Nanobody variants against a Bacteroidota helix-turn-helix regulator

The target was a helix-turn-helix transcriptional regulator from Bacteroidota, possibly a single domain of the full protein.

Target sequence: MLTKGGCPKSALSIKDALEVLEGRWKLLILFALSSGKKRFGQLAREVPGITDKTLSKELKNLEANKLITRRVLDTFPPTVEYAITEHGMSLEKVMEELHFWGLAHRSLIIGTPVNAE

Starting nanobody (VHH) sequence: EVQVVESGGGLVQPGGSLRLSCAASGFSLGTEGMVVGWYRQAPGNQHERVAIIVDENRIEYPDSVKGRFTISRDNAKNTGYLQMNSLKSEDTAVYYCAAANEADEDEPYWGQGTQVTVSS

Modelled complex:
């Protein structure tokens, strides 16, 4: 993208991705769901520091962007379950690249060598 | 005390209508993450879900009641409702309201139920 020329369509597609993924919670929620289906309470525990109000808002946004599904199980009493979609899982490579870039950036800023993979 | 109480059941002729109420006390039906459903059980059968409201934009019905039943809630009155139209004899059952907060699934609420009988 950046190394293959600054096409205006490339900038627009990056902007679209940032608008979907912005904030500190969406990728963390998707990461939690990558290990399997979760209920709301499990997600709240696996994303420390998120409030229930914020988690609910982020889940609605992720569902609207087709990155997760919300299913009401046929149970008595009712149970709601969240799962990552195939589209949501396609972000795995994006998260991996962010992880490696983040490690390199932290090492540059604080001067501590990153761990070998 | 935290509870829900169903009411509005009774005897009605085929083709008739009833409105069931689900009065909550000790908690708010409007709490973020609260899921409210209506279930019914006829003798010898398991519970059947007949309506569920997950959030303001997501309401689901099974085919057996779709188009005839409508779930709603009034957060100001802390009450859920099930409007049942075009009732049939097969709708005869005890109807239960169940509520569960997604954030605290260990503490679901449901009541004693209300009898609905559809008979000539």
């Amino acid at each position: 993208m950046l190394t293959k020329g600054g096409c205006p369509k490339s900038a627009l597609s990056i902007k679209d991705a940032l608008e979907v993924l912005e904030g500190r919670w969406k990728l963390l929620i998707l990461f939690a769901l990558s290990s399997g289906k979760k209920r709301f309470g499990q997600l709240a525990r696996e994303v420390p520091g998120i409030t229930d109000k914020t988690l609910s808002k982020e889940l609605k946004n992720l569902e609207a962007n087709k990155l997760i599904t919300r299913r009401v199980l046929d149970t008595f009493p009712p149970t709601v379950e969240y799962a990552i979609t195939e589209h949501g899982m396609s972000l795995e490579k994006v998260m991996e690249e962010l992880h490696f870039w983040g490690l390199a950036h932290r090492s540059l800023i604080i001067g501590t060598p990153v761990n070998a993979e | 005390e935290v509870q829900v109480v169903e009411s509005g059941g009774g005897l009605v002729q085929p083709g008739g209508s009833l409105r069931l109420s689900c009065a909550a006390s000790g908690f708010s039906l409007g709490t973020e993450g609260m899921v409210v459903g209506w279930y019914r059980q006829a003798p010898g059968n398991q519970h059947e879900r007949v309506a569920i409201i997950v959030d303001e934009n997501r309401i689901e019905y099974p085919d057996s009641v779709k188009g005839r039943f409508t779930i709603s809630r009034d957060n100001a009155k802390n009450t859920g409702y099930l409007q049942m139209n075009s009732l049939k004899s097969e709708d005869t059952a005890v109807y239960y309201c169940a509520a569960a907060n997604e954030a605290d699934e260990d503490e679901p609420y449901w009541g004693q139920g209300t009898q609905v009988t559809v008979s000539s």

The modelled site on the target included a loop running from Leu73 to Pro78 and the strand residues Arg70, Val72, Val80 and Tyr82. It extended to Arg39 and to helical positions including Phe40, Asp52, Ser56, Lys60 and Glu63. Numbering is sequential along each chain and follows no antibody scheme.

All structures and binding outcomes here were computed, not measured. Each variant was compared with the parent sequence, meaning the best design up to that point.

Variant 1. Asp104Asn removed a negative charge from CDR3. The starting nanobody could not be placed reliably on the target, so Asp104 had no assignable partners. The substitution was predicted to be neutral and was not kept. The binding geometry remained unresolved.

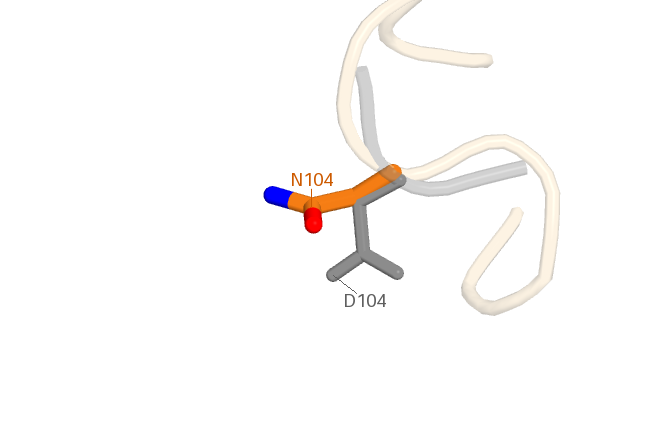
Asp104Asn is shown with the old side chain gray and the new one orange; target residues, blue in close-ups, were too distant to draw here. These views use one predicted model apiece and draw its polar contacts as dashes; a bond that most other predictions lack is treated as absent in the text.

Variant 2. Ile52Glu and Glu56Asp were made together in CDR2, where neither original residue had defined contacts. The predicted effect was negative, and the parent sequence stayed. With no dependable model of either complex, contacts could not explain the decline.

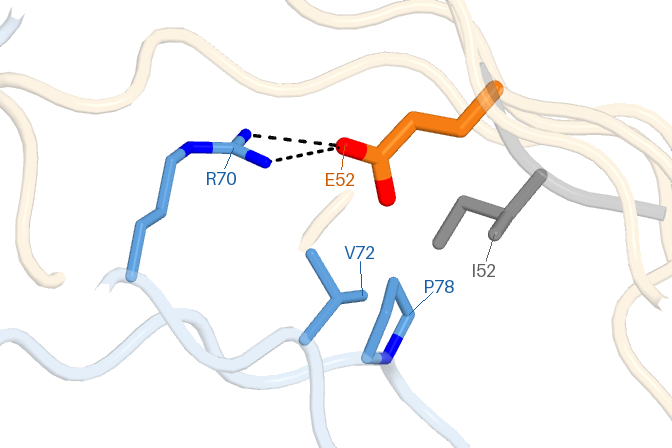
Ile52Glu is shown with target Arg70, Val72 and Pro78.

Variant 3. Val54Ile added one carbon to a CDR2 side chain whose partners were likewise unknown. It was expected to help and became part of the parent sequence. The nanobody now adopted a credible position, with Ile54 resting on target Val72 and forming a backbone hydrogen bond to target Arg70. The extra nonpolar surface may have helped CDR2 settle against the strand.

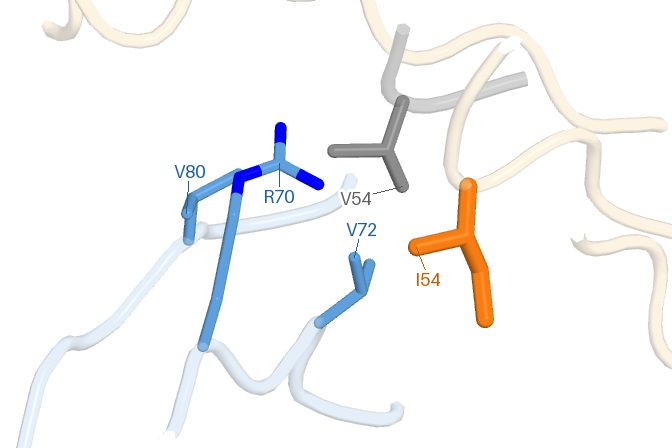
Val54Ile is shown with target Arg70, Val72 and Val80.

Variant 4. Ile52Trp was paired with Arg58His in CDR2. Ile52 had lain against target Val72, while Arg58 had formed a salt bridge with target Glu63 and sat near the similarly charged target Arg70. The pair was predicted to be strongly deleterious and was dropped. No reliable complex remained. Crowding by tryptophan or loss of the salt bridge could have contributed, but the two were not separated.

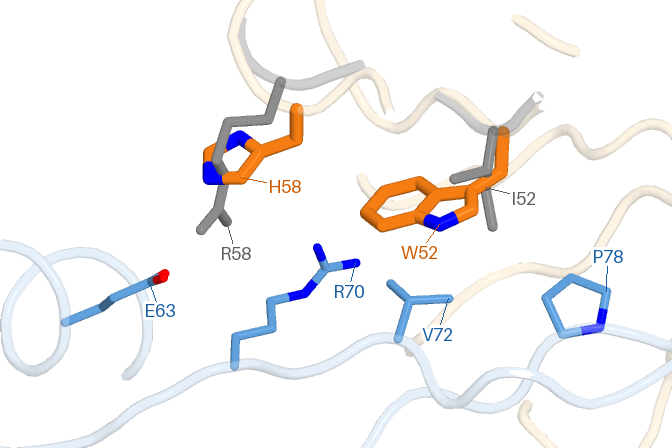
Arg58His and Ile52Trp are overlaid on the earlier design's pose, with target Glu63, Arg70, Val72 and Pro78.

Variant 5. Glu105Tyr replaced a CDR3 residue that had leaned on target Arg39. This was expected to hurt considerably and was not retained. The nanobody lost its defined placement, suggesting that a flexible acid suited the neighbourhood of that arginine better than a bulky, uncharged ring.

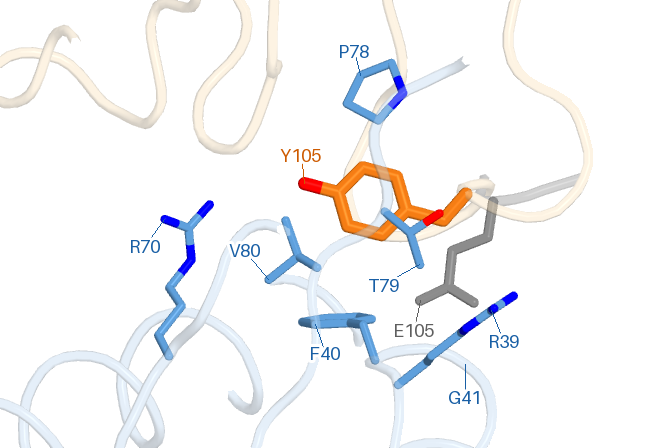
Glu105Tyr is shown with target residues including Arg39, Phe40 and Gly41.

Variant 6. Glu102His altered a CDR3 residue that had touched target Phe40, Val80 and Tyr82, with a salt bridge to Arg70 and a hydrogen bond to Tyr82. The predicted effect was negative, so glutamate stayed. Histidine kept only the Phe40 contact. Binder Gly33 gained a backbone hydrogen bond to target Arg70, but binder Ala98 and Ala100 lost contact with target Phe76 and Pro78, respectively. Histidine probably could not replace a carboxylate that served two polar partners at once.

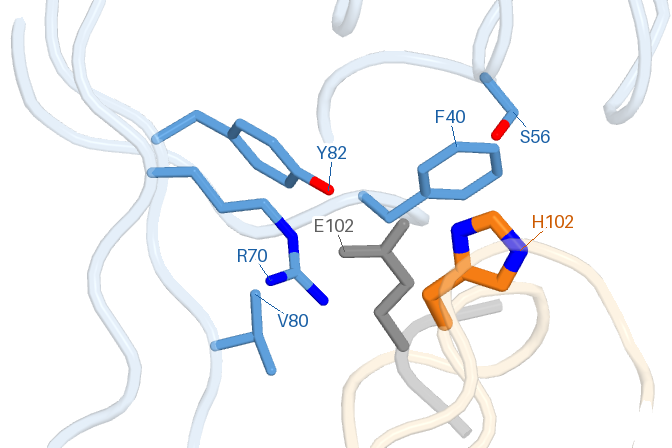
Glu102His is shown with target Phe40, Ser56, Arg70, Val80 and Tyr82.

Variant 7. Val35Leu in CDR1 was combined with Ala103Tyr in CDR3. Val35 had contacted target Val72 and Pro78, and Ala103 had contacted target Phe40. The combination was predicted to be beneficial, and both substitutions were carried forward. Leu35 lay against target Val72 and Val80, while Tyr103 met Phe40 and Ser56 and hydrogen-bonded to the serine. Binder Ile52 lost its Val72 contact, Ile54 its bond to Arg70, and Glu102 its Phe40 contact. Fuller packing may have outweighed these losses, although neither substitution could be credited alone.

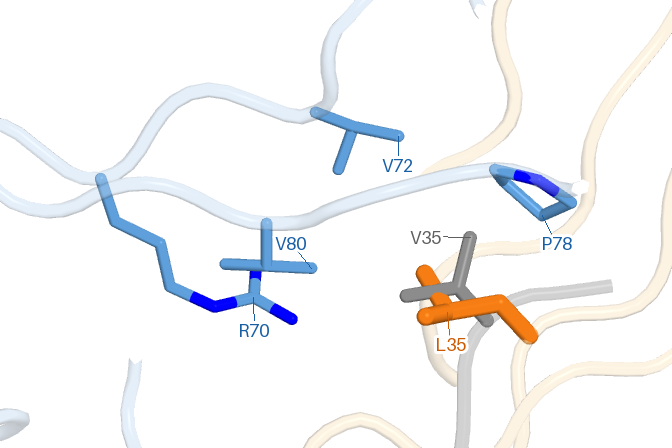
Val35Leu is shown with target Arg70, Val72, Pro78 and Val80.

Variant 8. Ile54Val restored the starting residue where isoleucine had touched target Val72. The reversal was predicted to be neutral, and Ile54 stayed. Valine still reached Val72, while binder Leu35 exchanged target Val72 for Pro78 and binder Arg49 lost its salt bridge to target Asp74. The extra carbon apparently mattered less once Leu35 and Tyr103 were present.

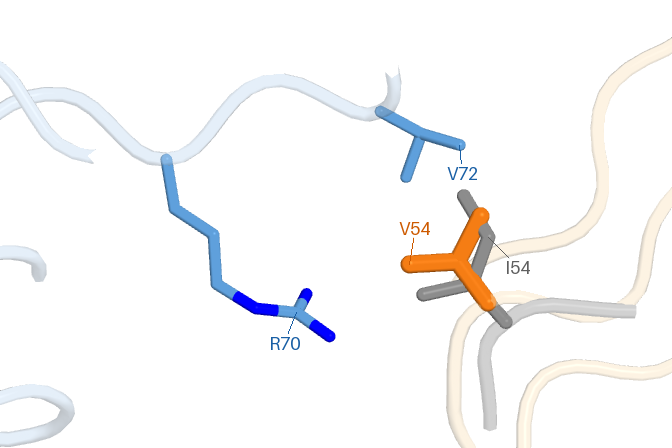
Ile54Val is shown with target Arg70 and Val72.

Variant 9. Tyr103Arg replaced the ring that had contacted target Phe40 and hydrogen-bonded to Ser56. It was expected to make little difference and was not adopted. Arginine preserved both interactions and also touched target Asp52, although binder Arg49 again lost its salt bridge. Its long chain and polar tip seemed an adequate substitute for tyrosine.

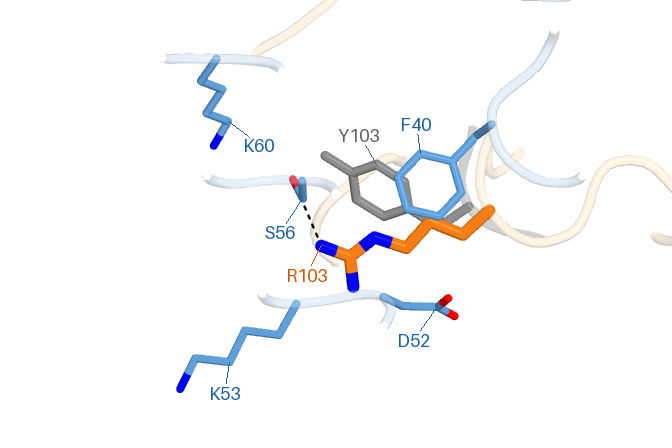
Tyr103Arg is shown with target Phe40, Asp52, Lys53, Ser56 and Lys60.

Variant 10. Ile52Thr changed a CDR2 residue that by now rested on target Pro78. The substitution was predicted to be deleterious and was discarded. Threonine only grazed target Val72, and binder Arg49 lost its hydrogen bond to the backbone of target Leu73. The smaller, more polar side chain probably covered this nonpolar patch less well.

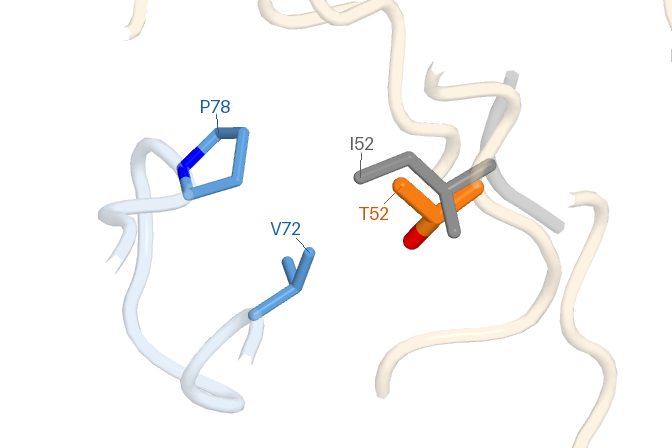
Ile52Thr is shown with target Val72 and Pro78.

Variant 11. Leu35Gly removed the CDR1 side chain that had lain across target Val72 and Val80. The predicted effect was strongly negative, and leucine was retained. The variant could not be positioned with confidence. Lost hydrophobic packing was a likely cause, perhaps compounded by the backbone flexibility of glycine.

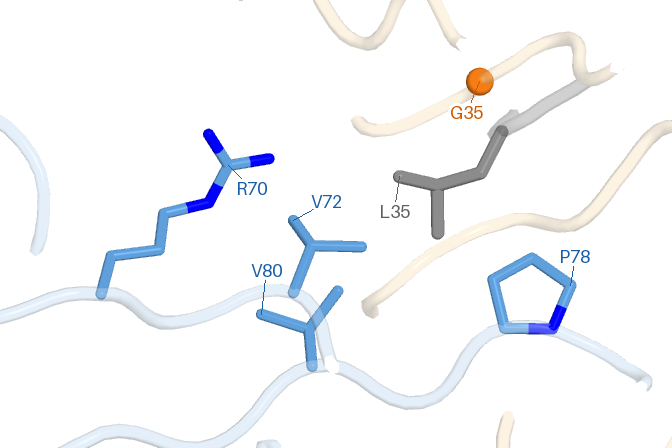
Leu35Gly is shown with target Arg70, Val72, Pro78 and Val80.

Variant 12. Tyr103Leu and Pro108Met were introduced in CDR3, where Tyr103 had engaged target Phe40 and Ser56, and Pro108 had touched target Pro77. Together they were expected neither to help nor to hurt, leaving the parent sequence unchanged. Leu103 kept only the Phe40 contact, and Met108 still met Pro77. The bond to Ser56 thus appeared dispensable, unless methionine had offset its loss.

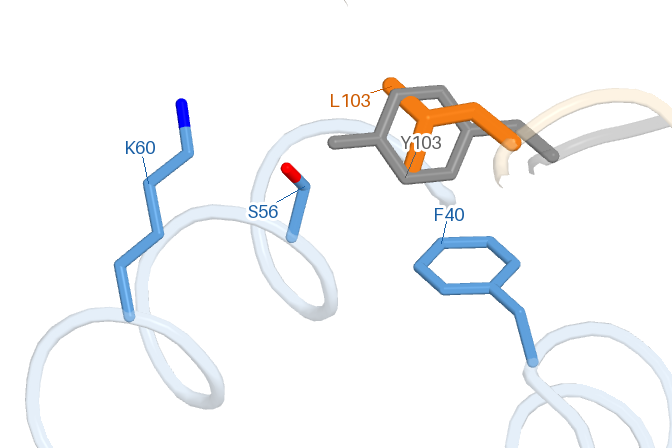
Tyr103Leu is shown with target Phe40, Ser56 and Lys60.

Variant 13. Leu35Trp and Ala98Phe placed aromatic rings in CDR1 and CDR3. Leu35 had contacted target Val72 and Val80, and Ala98 had sat against target Phe76 and Pro77. The variant was predicted to be highly deleterious and was set aside. It gave no trustworthy binding geometry. Either ring, or both, may have been too large for an already close fit.

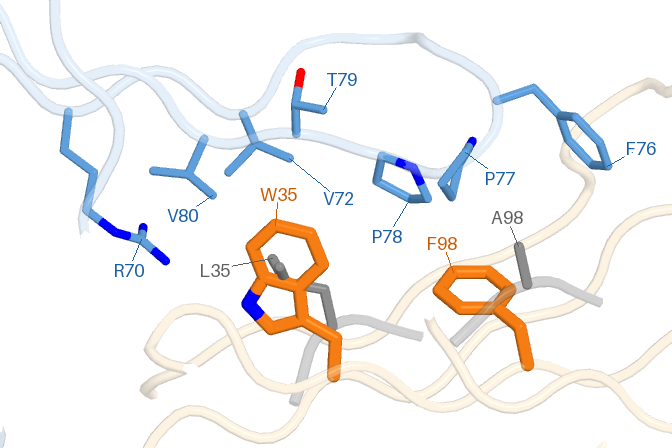
Leu35Trp and Ala98Phe are shown with target residues including Val72, Phe76, Pro77 and Val80.

Variant 14. Ile54Tyr was made with Tyr103Asp. Ile54 had touched target Val72, and Tyr103 had engaged target Phe40 and Ser56. A large negative effect was predicted, and neither substitution was kept. The arrangement of the complex became uncertain. Aspartate may have packed poorly on Phe40 or been repelled by target Asp52, and Tyr54 may have crowded the strand, but their effects could not be told apart.

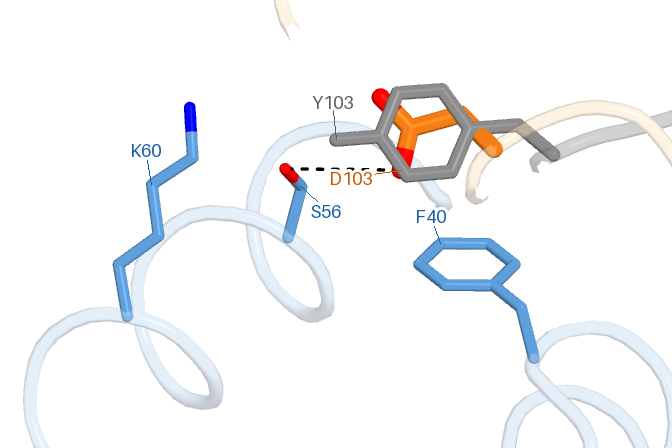
Tyr103Asp is shown with target Phe40, Ser56 and Lys60.

Variant 15. Glu105Asp shortened an acid that, in this parent sequence, only brushed target Gly41. The predicted effect was neutral, so Glu105 remained. Aspartate lightly touched target Arg39 and Gly41, and binder Arg58 lost its salt bridge to target Glu63. Alongside the earlier tyrosine result, this suggested that charge or modest size mattered more here than exact reach.

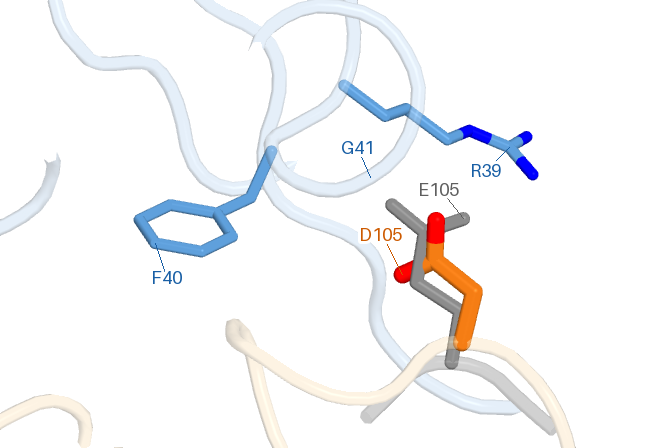
Glu105Asp is shown with target Arg39, Phe40 and Gly41.

Variant 16. Pro108Arg replaced the CDR3 proline that had rested on target Pro77. It was expected to help and entered the parent sequence. Arginine also lay against Pro77, while binder Tyr103 lost its hydrogen bond to target Ser56. These contacts did not explain the gain, although removing proline might have relaxed the loop.

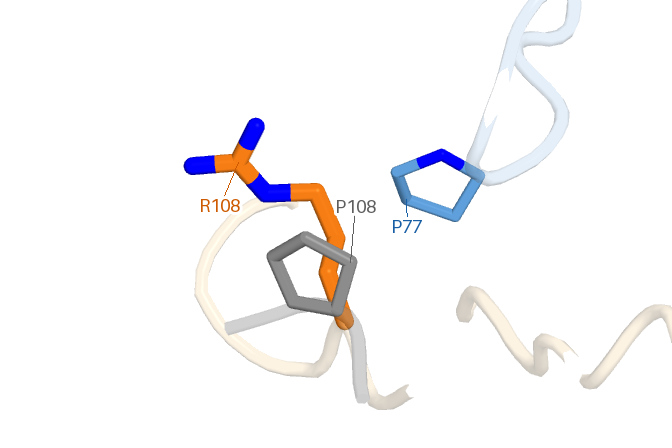
Pro108Arg is shown with target Pro77.

Variant 16 was the best design overall, carrying Val35Leu, Val54Ile, Ala103Tyr and Pro108Arg. Its predicted binding ranked far above that of the start, and its interface was modelled with moderate confidence.

Final sequence: EVQVVESGGGLVQPGGSLRLSCAASGFSLGTEGMLVGWYRQAPGNQHERVAIIIDENRIEYPDSVKGRFTISRDNAKNTGYLQMNSLKSEDTAVYYCAAANEYDEDERYWGQGTQVTVSS

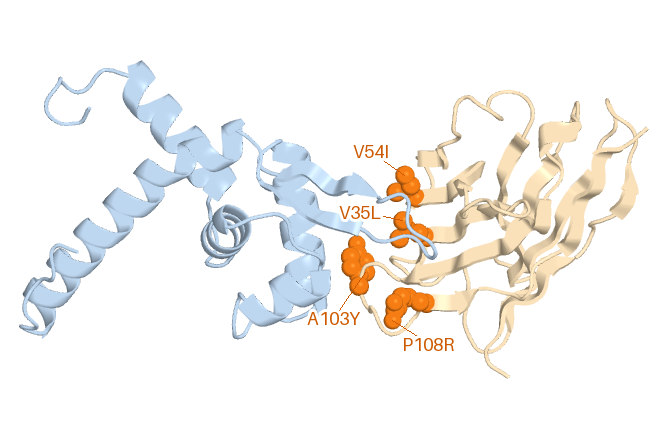
The final complex is shown with the target pale blue, the binder pale orange and the side chains that differ from the start as orange spheres.

Several binder positions that were never varied also contributed to the final model. Framework residues Tyr39, His47, Tyr96 and Trp110 gathered around target Phe76, while binder Arg49 and Glu32 formed salt bridges with target Asp74 and Lys60, respectively.

Among the tested positions, the predictions favored medium-sized aliphatic side chains over target Val72, Pro78 and Val80: leucine at binder position 35, isoleucine at 52, and isoleucine at 54, where valine served about as well in a later background. They favored Glu102 facing target Arg70 and Tyr82, and either acid at 105 near target Arg39. Position 103 accepted tyrosine, arginine or, in a paired substitution, leucine, all of which reached target Phe40. Arginine was preferred to proline at 108. The predictions disfavored glycine at 35, threonine at 52, histidine at 102 and tyrosine at 105. On the less direct evidence of paired substitutions, they also argued against acids at 52 or 103 and large aromatic rings at 35, 52, 54 or 98.